User: The target is an archaeal protein containing a glycoside hydrolase family 57 N-terminal domain, and the binder is a 65-residue minibinder.

Target sequence: MIYWALLLHAYQPPTQLPGVVRKIVNESYRPLITLYREMPEAKVTWNICGSLTDILYDFGFTDILEGLEDLARNGQIEFTGSAKYHPILPLIPEGEIKRQIELNIKTNKNFFGDAFKPLGFFLPELAYGKRVVKPIAETGALDLRGSPAG

Starting design: SHSDRIILIVIDPGRVRVSVIDDDGDIYVLDAERRISRYGSSSEPDEEIVPLARLLWRLFFPNLQ

Here is the predicted structure of the unmutated complex.
């Protein structure tokens, strides 16, 4: 028997052209949000990097942000932790790993409020190295007891 | 012996990419050009994962067929 977990990963580089972002929103993010609104029993994990959250707001796609918040509040999506700018975490200093995770939490809480309650952690490019474990744990991304958000 | 398998599927709509992480930790990436790459230590490709990745790609990106 195969059990599979589905994750939707949302990232665009901060320098991405507005026309490209609009195309991806119209062809992917908006239809996916519409689909989950129409199927209340459907659930998925969403990873959204905080830099994309900023881009969506700055380019006027607040309907995407509101849609994600609504779906999170009704239990259809669960957010993950990650790093704000999608760096390859094993390749940067531990202090920068922590800063990136903290920036991601700050940005996504600013836009989604208490609907942003991430469980689990998404590694940019799925890049793992043992040195990422400690800084991820120190930010509370793997352990919610006494998390910085409290 | 029989065992349940747990795999992770990552859909990246912006890059038109499907990634599947199998229970041995190998990562299969099917990209926008429909090329598949495998990263990990297993000596042979998993015969179930590659067809699954291709199916998921078609399901999530049907307009690119």

How does this design sit on the target?

Reply: All structures and binding effects here are computed, with none measured in a laboratory. The binder's first strand pairs with the target's opening strand, with Arg5, Ile7, Ile9 and Ile11 making backbone hydrogen bonds between target Met1 and His9. Binder Pro13 rests against target Ser28, helix residue Phe60 meets target Leu6, and Arg15 and Arg17 form salt bridges with target Glu125.

User: Does leucine in place of the binder's Pro13 improve recognition of the target?

Reply: Yes, predicted recognition improves, and this candidate becomes the parent, the design that further mutations build on. Proline has no backbone NH to donate, whereas leucine hydrogen-bonds through its backbone to target His9, probably extending the strand pairing. It also trades the Ser28 contact for the target's hydrophobic Tyr29, Leu32 and Trp46, while binder Phe60 gains target Leu8 and Leu32.

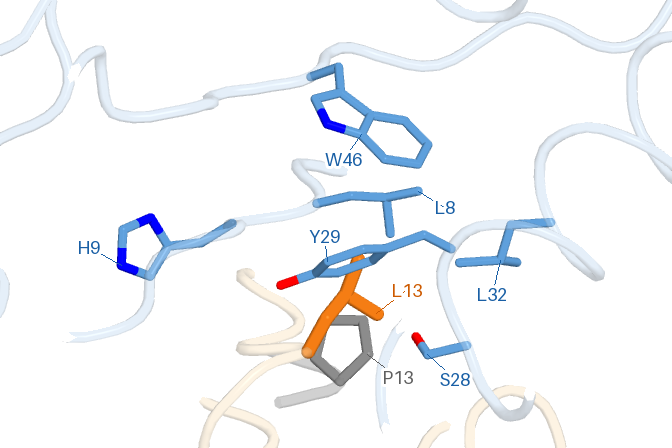
Leucine (new, orange) replaces Pro13 (old, gray) near target His9, Ser28, Tyr29, Leu32 and Trp46 (blue). In every panel, a dashed line is a polar contact in that particular model; some don't hold up in repeat predictions, and the text doesn't count them.

User: Do leucine in place of Ile6 and phenylalanine in place of Leu52 make the binder less effective?

Reply: No, it is predicted to be about equally effective, so the parent stays. Position 6 sits more firmly on target Tyr3, and helix position 52 meets target Trp4 as before. Lost contacts, from binder Ile7 to target Ile2 and binder Phe60 to target Leu6, may offset any gain.

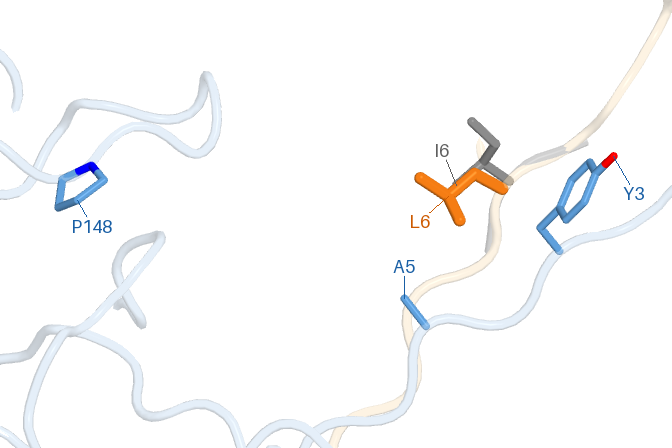
Leucine replaces Ile6 near target Tyr3 and Ala5.

User: With glutamine in place of Arg5, glycine in place of Leu13 and valine in place of Gly14, is binding better or worse?

Reply: Far worse in the prediction, with no reliable placement on the target. Glycine removes the side chain that lay against target Tyr29, Leu32 and Trp46, a plausible cause, though the three mutations cannot be separated.

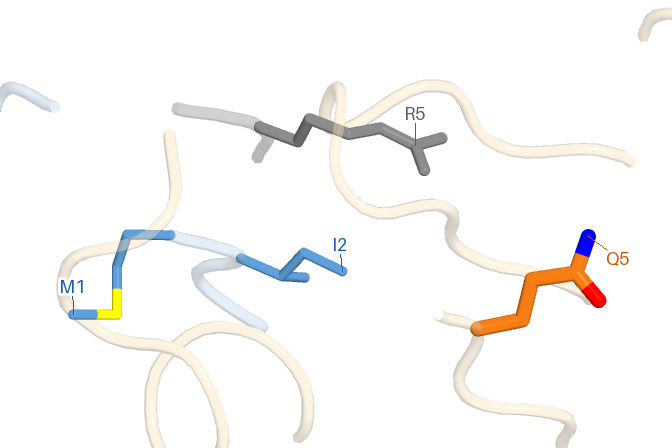
Glutamine replaces Arg5 near target Met1 and Ile2, with the candidate laid onto the parent's pose.

User: Does tyrosine in place of Phe60 improve recognition?

Reply: No, predicted recognition is essentially unchanged, and the parent stays. The ring keeps target Leu8 and Leu32 but loses Leu6, and binder Ile21 leaves target Leu126. The added hydroxyl seems tolerated without helping.

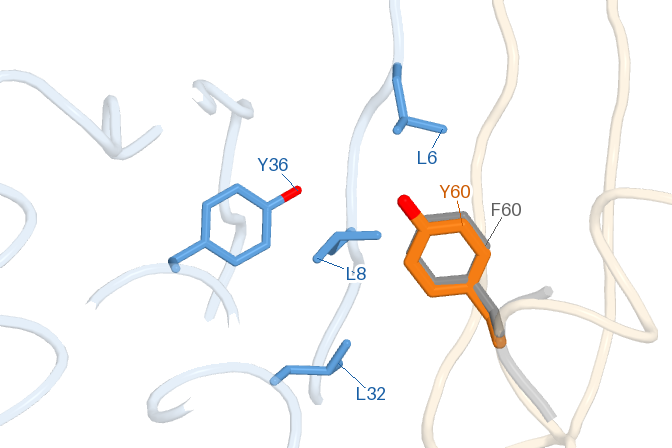
Tyrosine replaces Phe60 near target Leu6, Leu8, Leu32 and Tyr36.

User: Do alanine in place of Arg5 and proline in place of Ile11 make it less effective?

Reply: Yes, far less effective by prediction, and the bound arrangement becomes uncertain. Both positions made backbone bonds to the target, Ile11 with Leu7 and His9. Proline's missing NH would probably disrupt that pairing, although alanine may contribute.

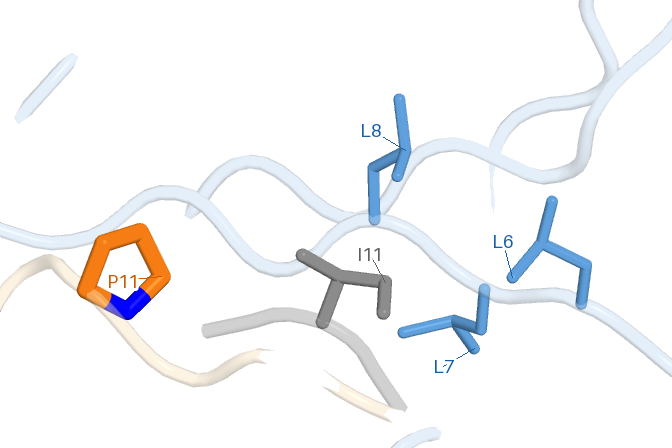
Proline replaces Ile11 near target Leu6, Leu7 and Leu8, with the candidate laid onto the parent's pose.

User: Would isoleucine in place of Val10 and glutamate in place of Asp12 bind better or worse?

Reply: Worse than the parent, as modelled. Ile10 adds target Leu7 and Leu126 to Phe122, and Glu12 still meets target His9. Binder Phe60 loses target Leu6, but other contacts appear, so the contacts do not explain the decline.

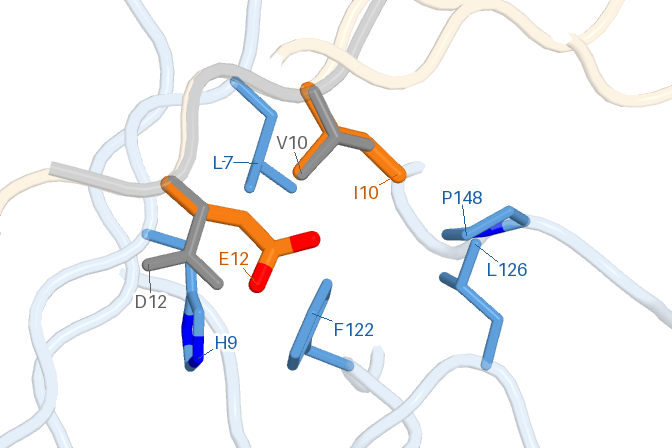
Isoleucine replaces Val10 and glutamate replaces Asp12 near target Leu7, His9, Phe122 and Leu126.

User: Do phenylalanine in place of Asp4 and leucine in place of Arg5 improve recognition?

Reply: No, predicted recognition worsens greatly, and no dependable pose emerges. Asp4 lay against target Tyr3, and Arg5 bonded to the backbone of target Met1 and Tyr3. This end of the strand may suit polar side chains better than two greasy ones.

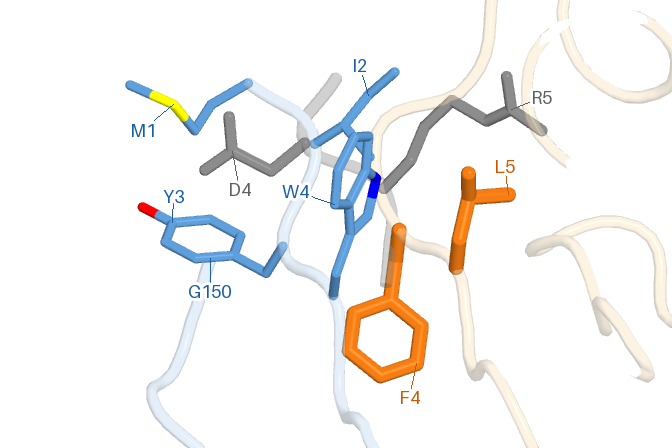
Phenylalanine replaces Asp4 and leucine replaces Arg5 near target Met1, Ile2 and Tyr3, with the candidate laid onto the parent's pose.

User: Do threonine in place of Asp12, phenylalanine in place of Gly14 and asparagine in place of Leu52 make it less effective?

Reply: Yes, predicted binding falls sharply, leaving the binder's position in doubt. Phenylalanine might crowd the loop where glycine grazed target His9, Tyr11 and Gln12, and polar asparagine seems a poorer partner for target Trp4. Threonine also alters the residue against target His9, so the cause is unresolved.

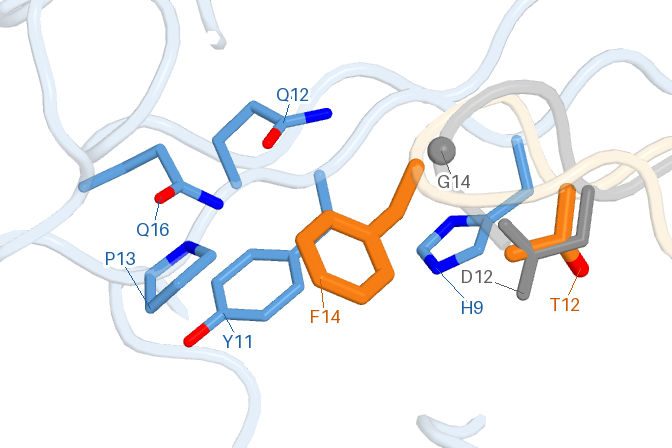
Threonine replaces Asp12 and phenylalanine replaces Gly14 near target His9, Tyr11 and Gln12.

User: Would phenylalanine in place of Leu13 and valine in place of Arg15 bind better or worse?

Reply: Worse, according to the prediction, and without a trustworthy pose. Valine cannot keep the salt bridge to target Glu125, and a rigid ring may fit poorly among target Tyr29, Leu32 and Trp46.

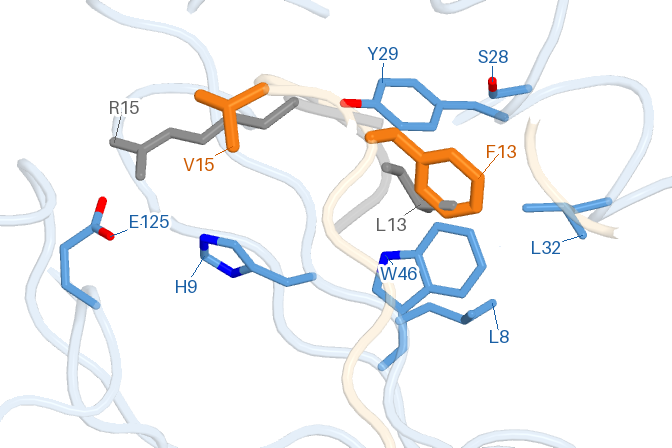
Phenylalanine replaces Leu13 and valine replaces Arg15 near target Tyr29, Leu32, Trp46 and Glu125.

User: Do glutamine in place of Arg34 and histidine in place of Asn63 improve recognition?

Reply: Yes, computed recognition improves, making this the parent. Asn63, in the binder's tail, only brushed target Glu27, while histidine lies against it and forms a hydrogen bond, a natural role beside a carboxylate. That is the likelier source of the gain, since position 34 has no lasting target contact either way, but neither mutation appears alone.

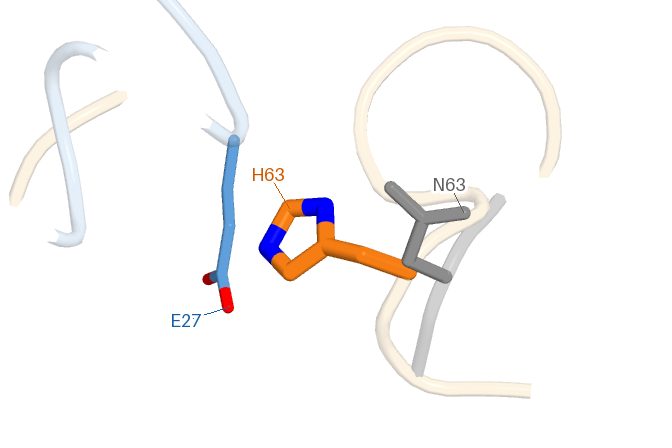
Histidine replaces Asn63 beside target Glu27.

User: Do serine in place of Val10 and methionine in place of Phe60 make it less effective?

Reply: Yes, it is expected to be much less effective, with no convincing pose. Val10 covered target Leu7 and Phe122, and Phe60 covered target Leu6, Leu8 and Leu32. Small, polar serine and flexible methionine probably fill these hydrophobic patches less well.

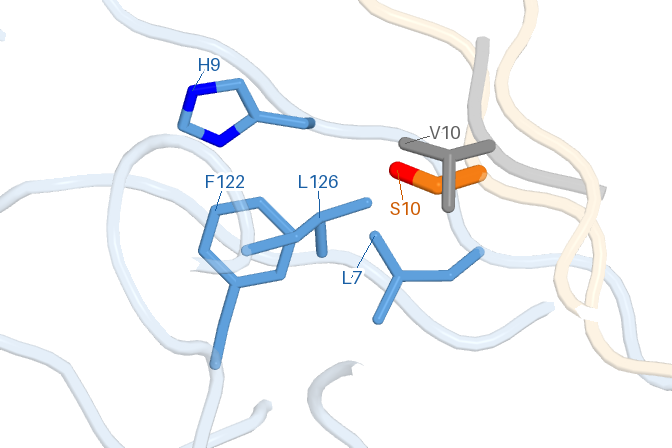
Serine replaces Val10 near target Leu7, Phe122 and Leu126.

User: Would tyrosine in place of Ile6 and leucine in place of Ile7 bind better or worse?

Reply: Better in the prediction, and both carry forward. Tyr6 settles against target Tyr3, which isoleucine hardly reached. Leu7 retains the backbone bonds and the contacts with target Ile2 and Trp4. Leucine at position 6 also reached Tyr3 in a candidate that gained nothing, so the aromatic ring or the reshaped position 7 may be what matters.

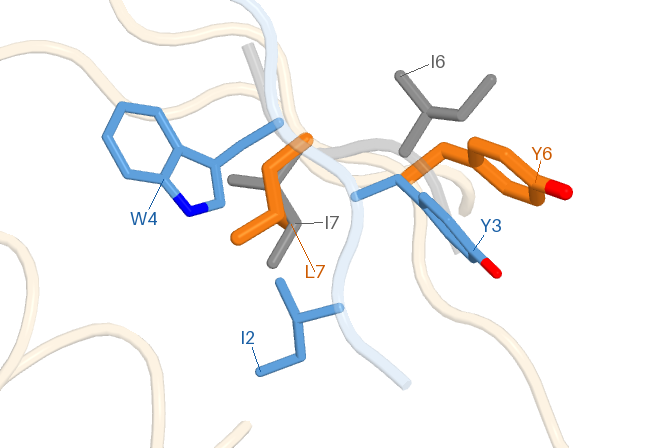
Tyrosine replaces Ile6 and leucine replaces Ile7 near target Ile2, Tyr3 and Trp4.

User: Do glutamine in place of Leu7 and isoleucine in place of Asp12 improve recognition?

Reply: No, modelled recognition is far worse, and the pose is unreliable. Glutamine would put a polar amide against the target's hydrophobic Ile2 and Trp4, while isoleucine removes the carboxylate beside target His9. Either could be costly.

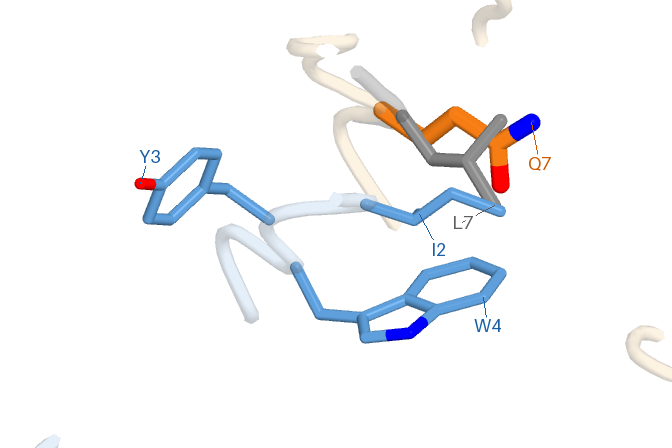
Glutamine replaces Leu7 near target Ile2, Tyr3 and Trp4.

User: Do isoleucine in place of Leu8 and lysine in place of Asp12 make it less effective?

Reply: Yes, far less effective in the prediction. Lys12 keeps target His9 and adds a salt bridge to target Glu125, while Ile8 nearly loses target Ala5. The contacts hardly explain so large a drop, and a new salt bridge evidently guarantees nothing.

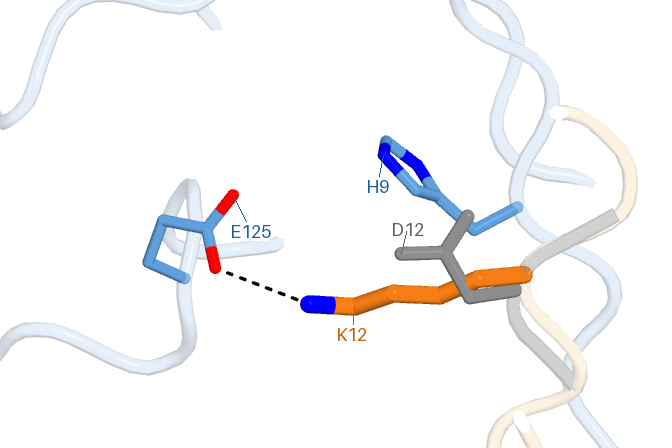
Lysine replaces Asp12 near target His9 and Glu125.

User: Would valine in place of Arg5 and valine in place of Gly14 bind better or worse?

Reply: Much worse, as computed. Val5 preserves arginine's contacts, and Val14 presses on target Ala10 and Tyr11. Despite some gains elsewhere, binder Leu13 loses target Trp46 and binder His63 loses its hydrogen bond to target Glu27. A side chain at position 14 may displace the loop.

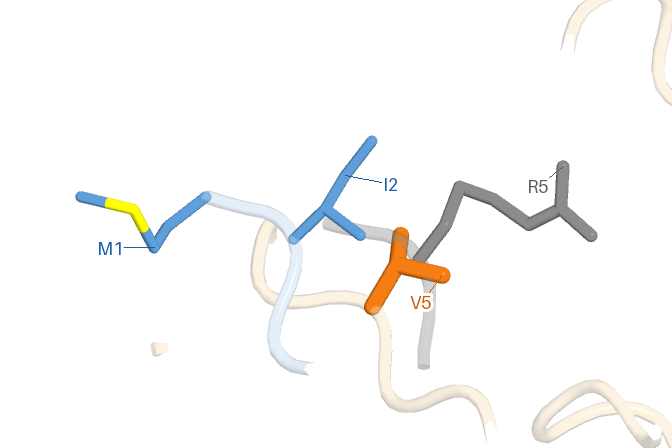
Valine replaces Arg5 near target Met1 and Ile2.

User: Do glutamine in place of Leu13, tryptophan in place of Gly14 and lysine in place of Arg15 improve recognition?

Reply: No, predicted recognition drops steeply. Gln13 hydrogen-bonds to target Ser28 but gives up the hydrophobic cluster and the backbone bond to target His9. Lys15 scarcely reaches target Glu125, though binder Arg17 bridges to it. Trp14 finds target Tyr11, Pro13 and His86, apparently too little to compensate.

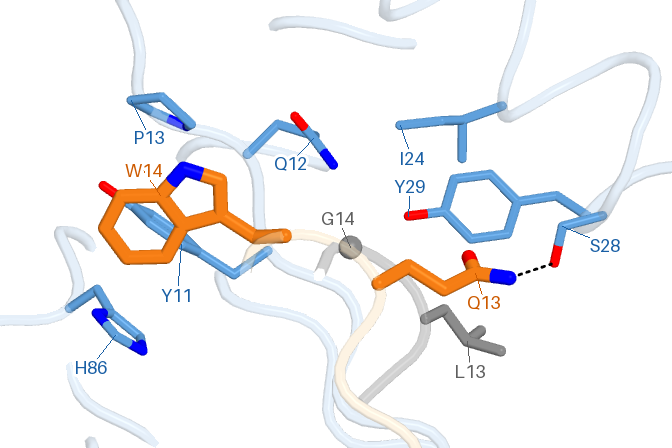
Glutamine replaces Leu13 and tryptophan replaces Gly14 near target Tyr11, Pro13, Ser28 and His86.

User: Do histidine in place of Val16 and isoleucine in place of Leu52 make it less effective?

Reply: No, it is predicted to be more effective and becomes the parent. Leu52 has no steady target contact in the preceding design, whereas Ile52 meets target Ile2. Binder Glu48 also reaches Ile2 as Arg5 leaves it, and binder Leu56 and Ile21 gain target Trp4 and Leu126 respectively. The helix may sit more snugly, though His16, without lasting target contacts, could help indirectly.

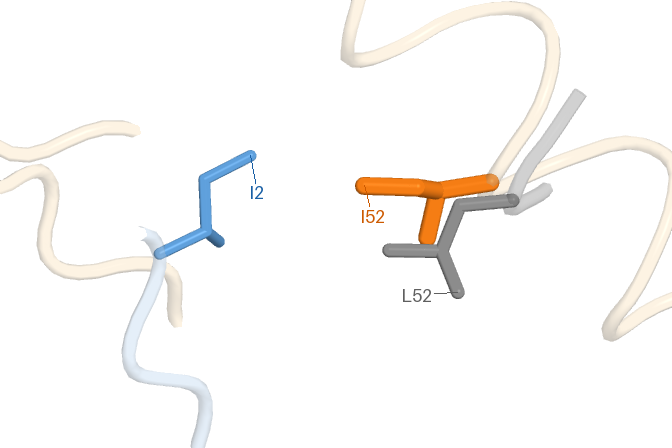
Isoleucine replaces Leu52 beside target Ile2.

User: Would valine in place of Tyr6, methionine in place of Ile11 and glutamate in place of Phe60 bind better or worse?

Reply: Far worse by prediction, with no well-defined pose. Glutamate would bring a charge among target Leu6, Leu8 and Leu32, probably a heavy penalty. The candidate also loses the ring against target Tyr3 and a branched side chain on target Leu6 and Leu8, so the cost may be shared.

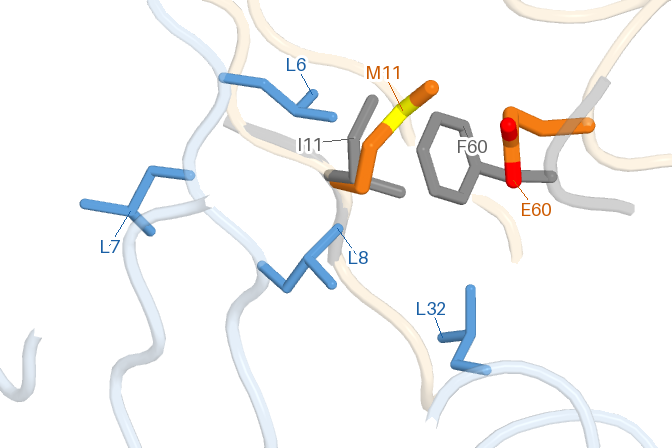
Methionine replaces Ile11 and glutamate replaces Phe60 near target Leu6, Leu8 and Leu32.

User: Do proline in place of His2, isoleucine in place of Val10 and phenylalanine in place of Leu56 improve recognition?

Reply: Yes, predicted recognition improves, and all three are kept. Ile10 adds target Leu126, which binder Ile21 leaves, and Phe56 spans target Trp4 and Leu6 where leucine met only Trp4. Pro2 makes no steady target contact. Fuller hydrophobic packing is a plausible reason, but Ile10 also appeared in a poorer candidate with Glu12, so its own contribution is uncertain.

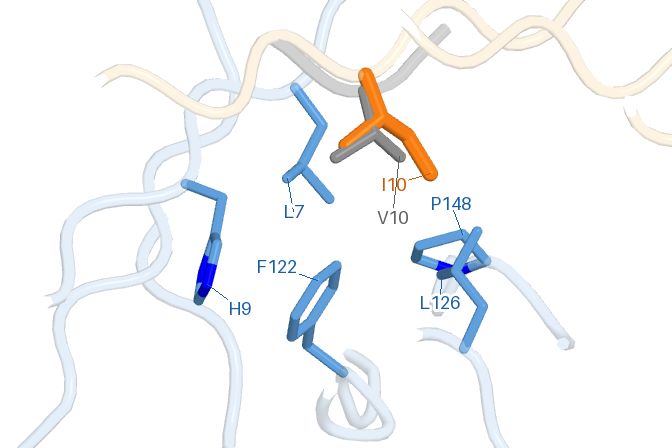
Isoleucine replaces Val10 near target Leu7, Phe122 and Leu126.

User: Which design is best overall?

Reply: That last candidate, which has a confidently modelled interface and is predicted to bind far better than the start.

Final design: SPSDRYLLIIIDLGRHRVSVIDDDGDIYVLDAEQRISRYGSSSEPDEEIVPIARLFWRLFFPHLQ

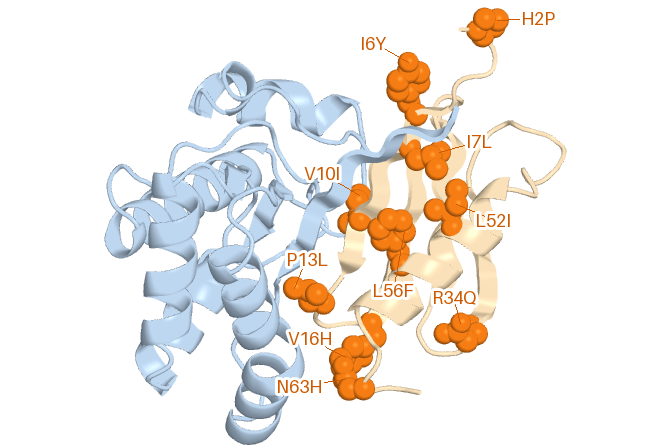
The final complex, with the target pale blue, the binder pale orange and side chains that differ from the start as orange spheres.

User: What does this target want from a binder?

Reply: The predictions favor a strand whose backbone pairs with target Met1 through His9, using binder positions 5, 7, 9, 11 and 13. They favor aliphatic side chains at 7 through 11, tyrosine at 6 against target Tyr3, and leucine at 13 among target Tyr29, Leu32 and Trp46. On the helix, isoleucine at 52 and aromatic rings at 56 and 60 cover target Ile2, Trp4, Leu6, Leu8 and Leu32. At the edges, Arg15 and Arg17 pair with target Glu125, and His63 with target Glu27.

They disfavor proline within the paired stretch and polar or charged groups on the hydrophobic patches. Binder Arg5, Asp12 and Gly14 also look worth keeping: every candidate replacing one is predicted to bind worse, although each carries other mutations too.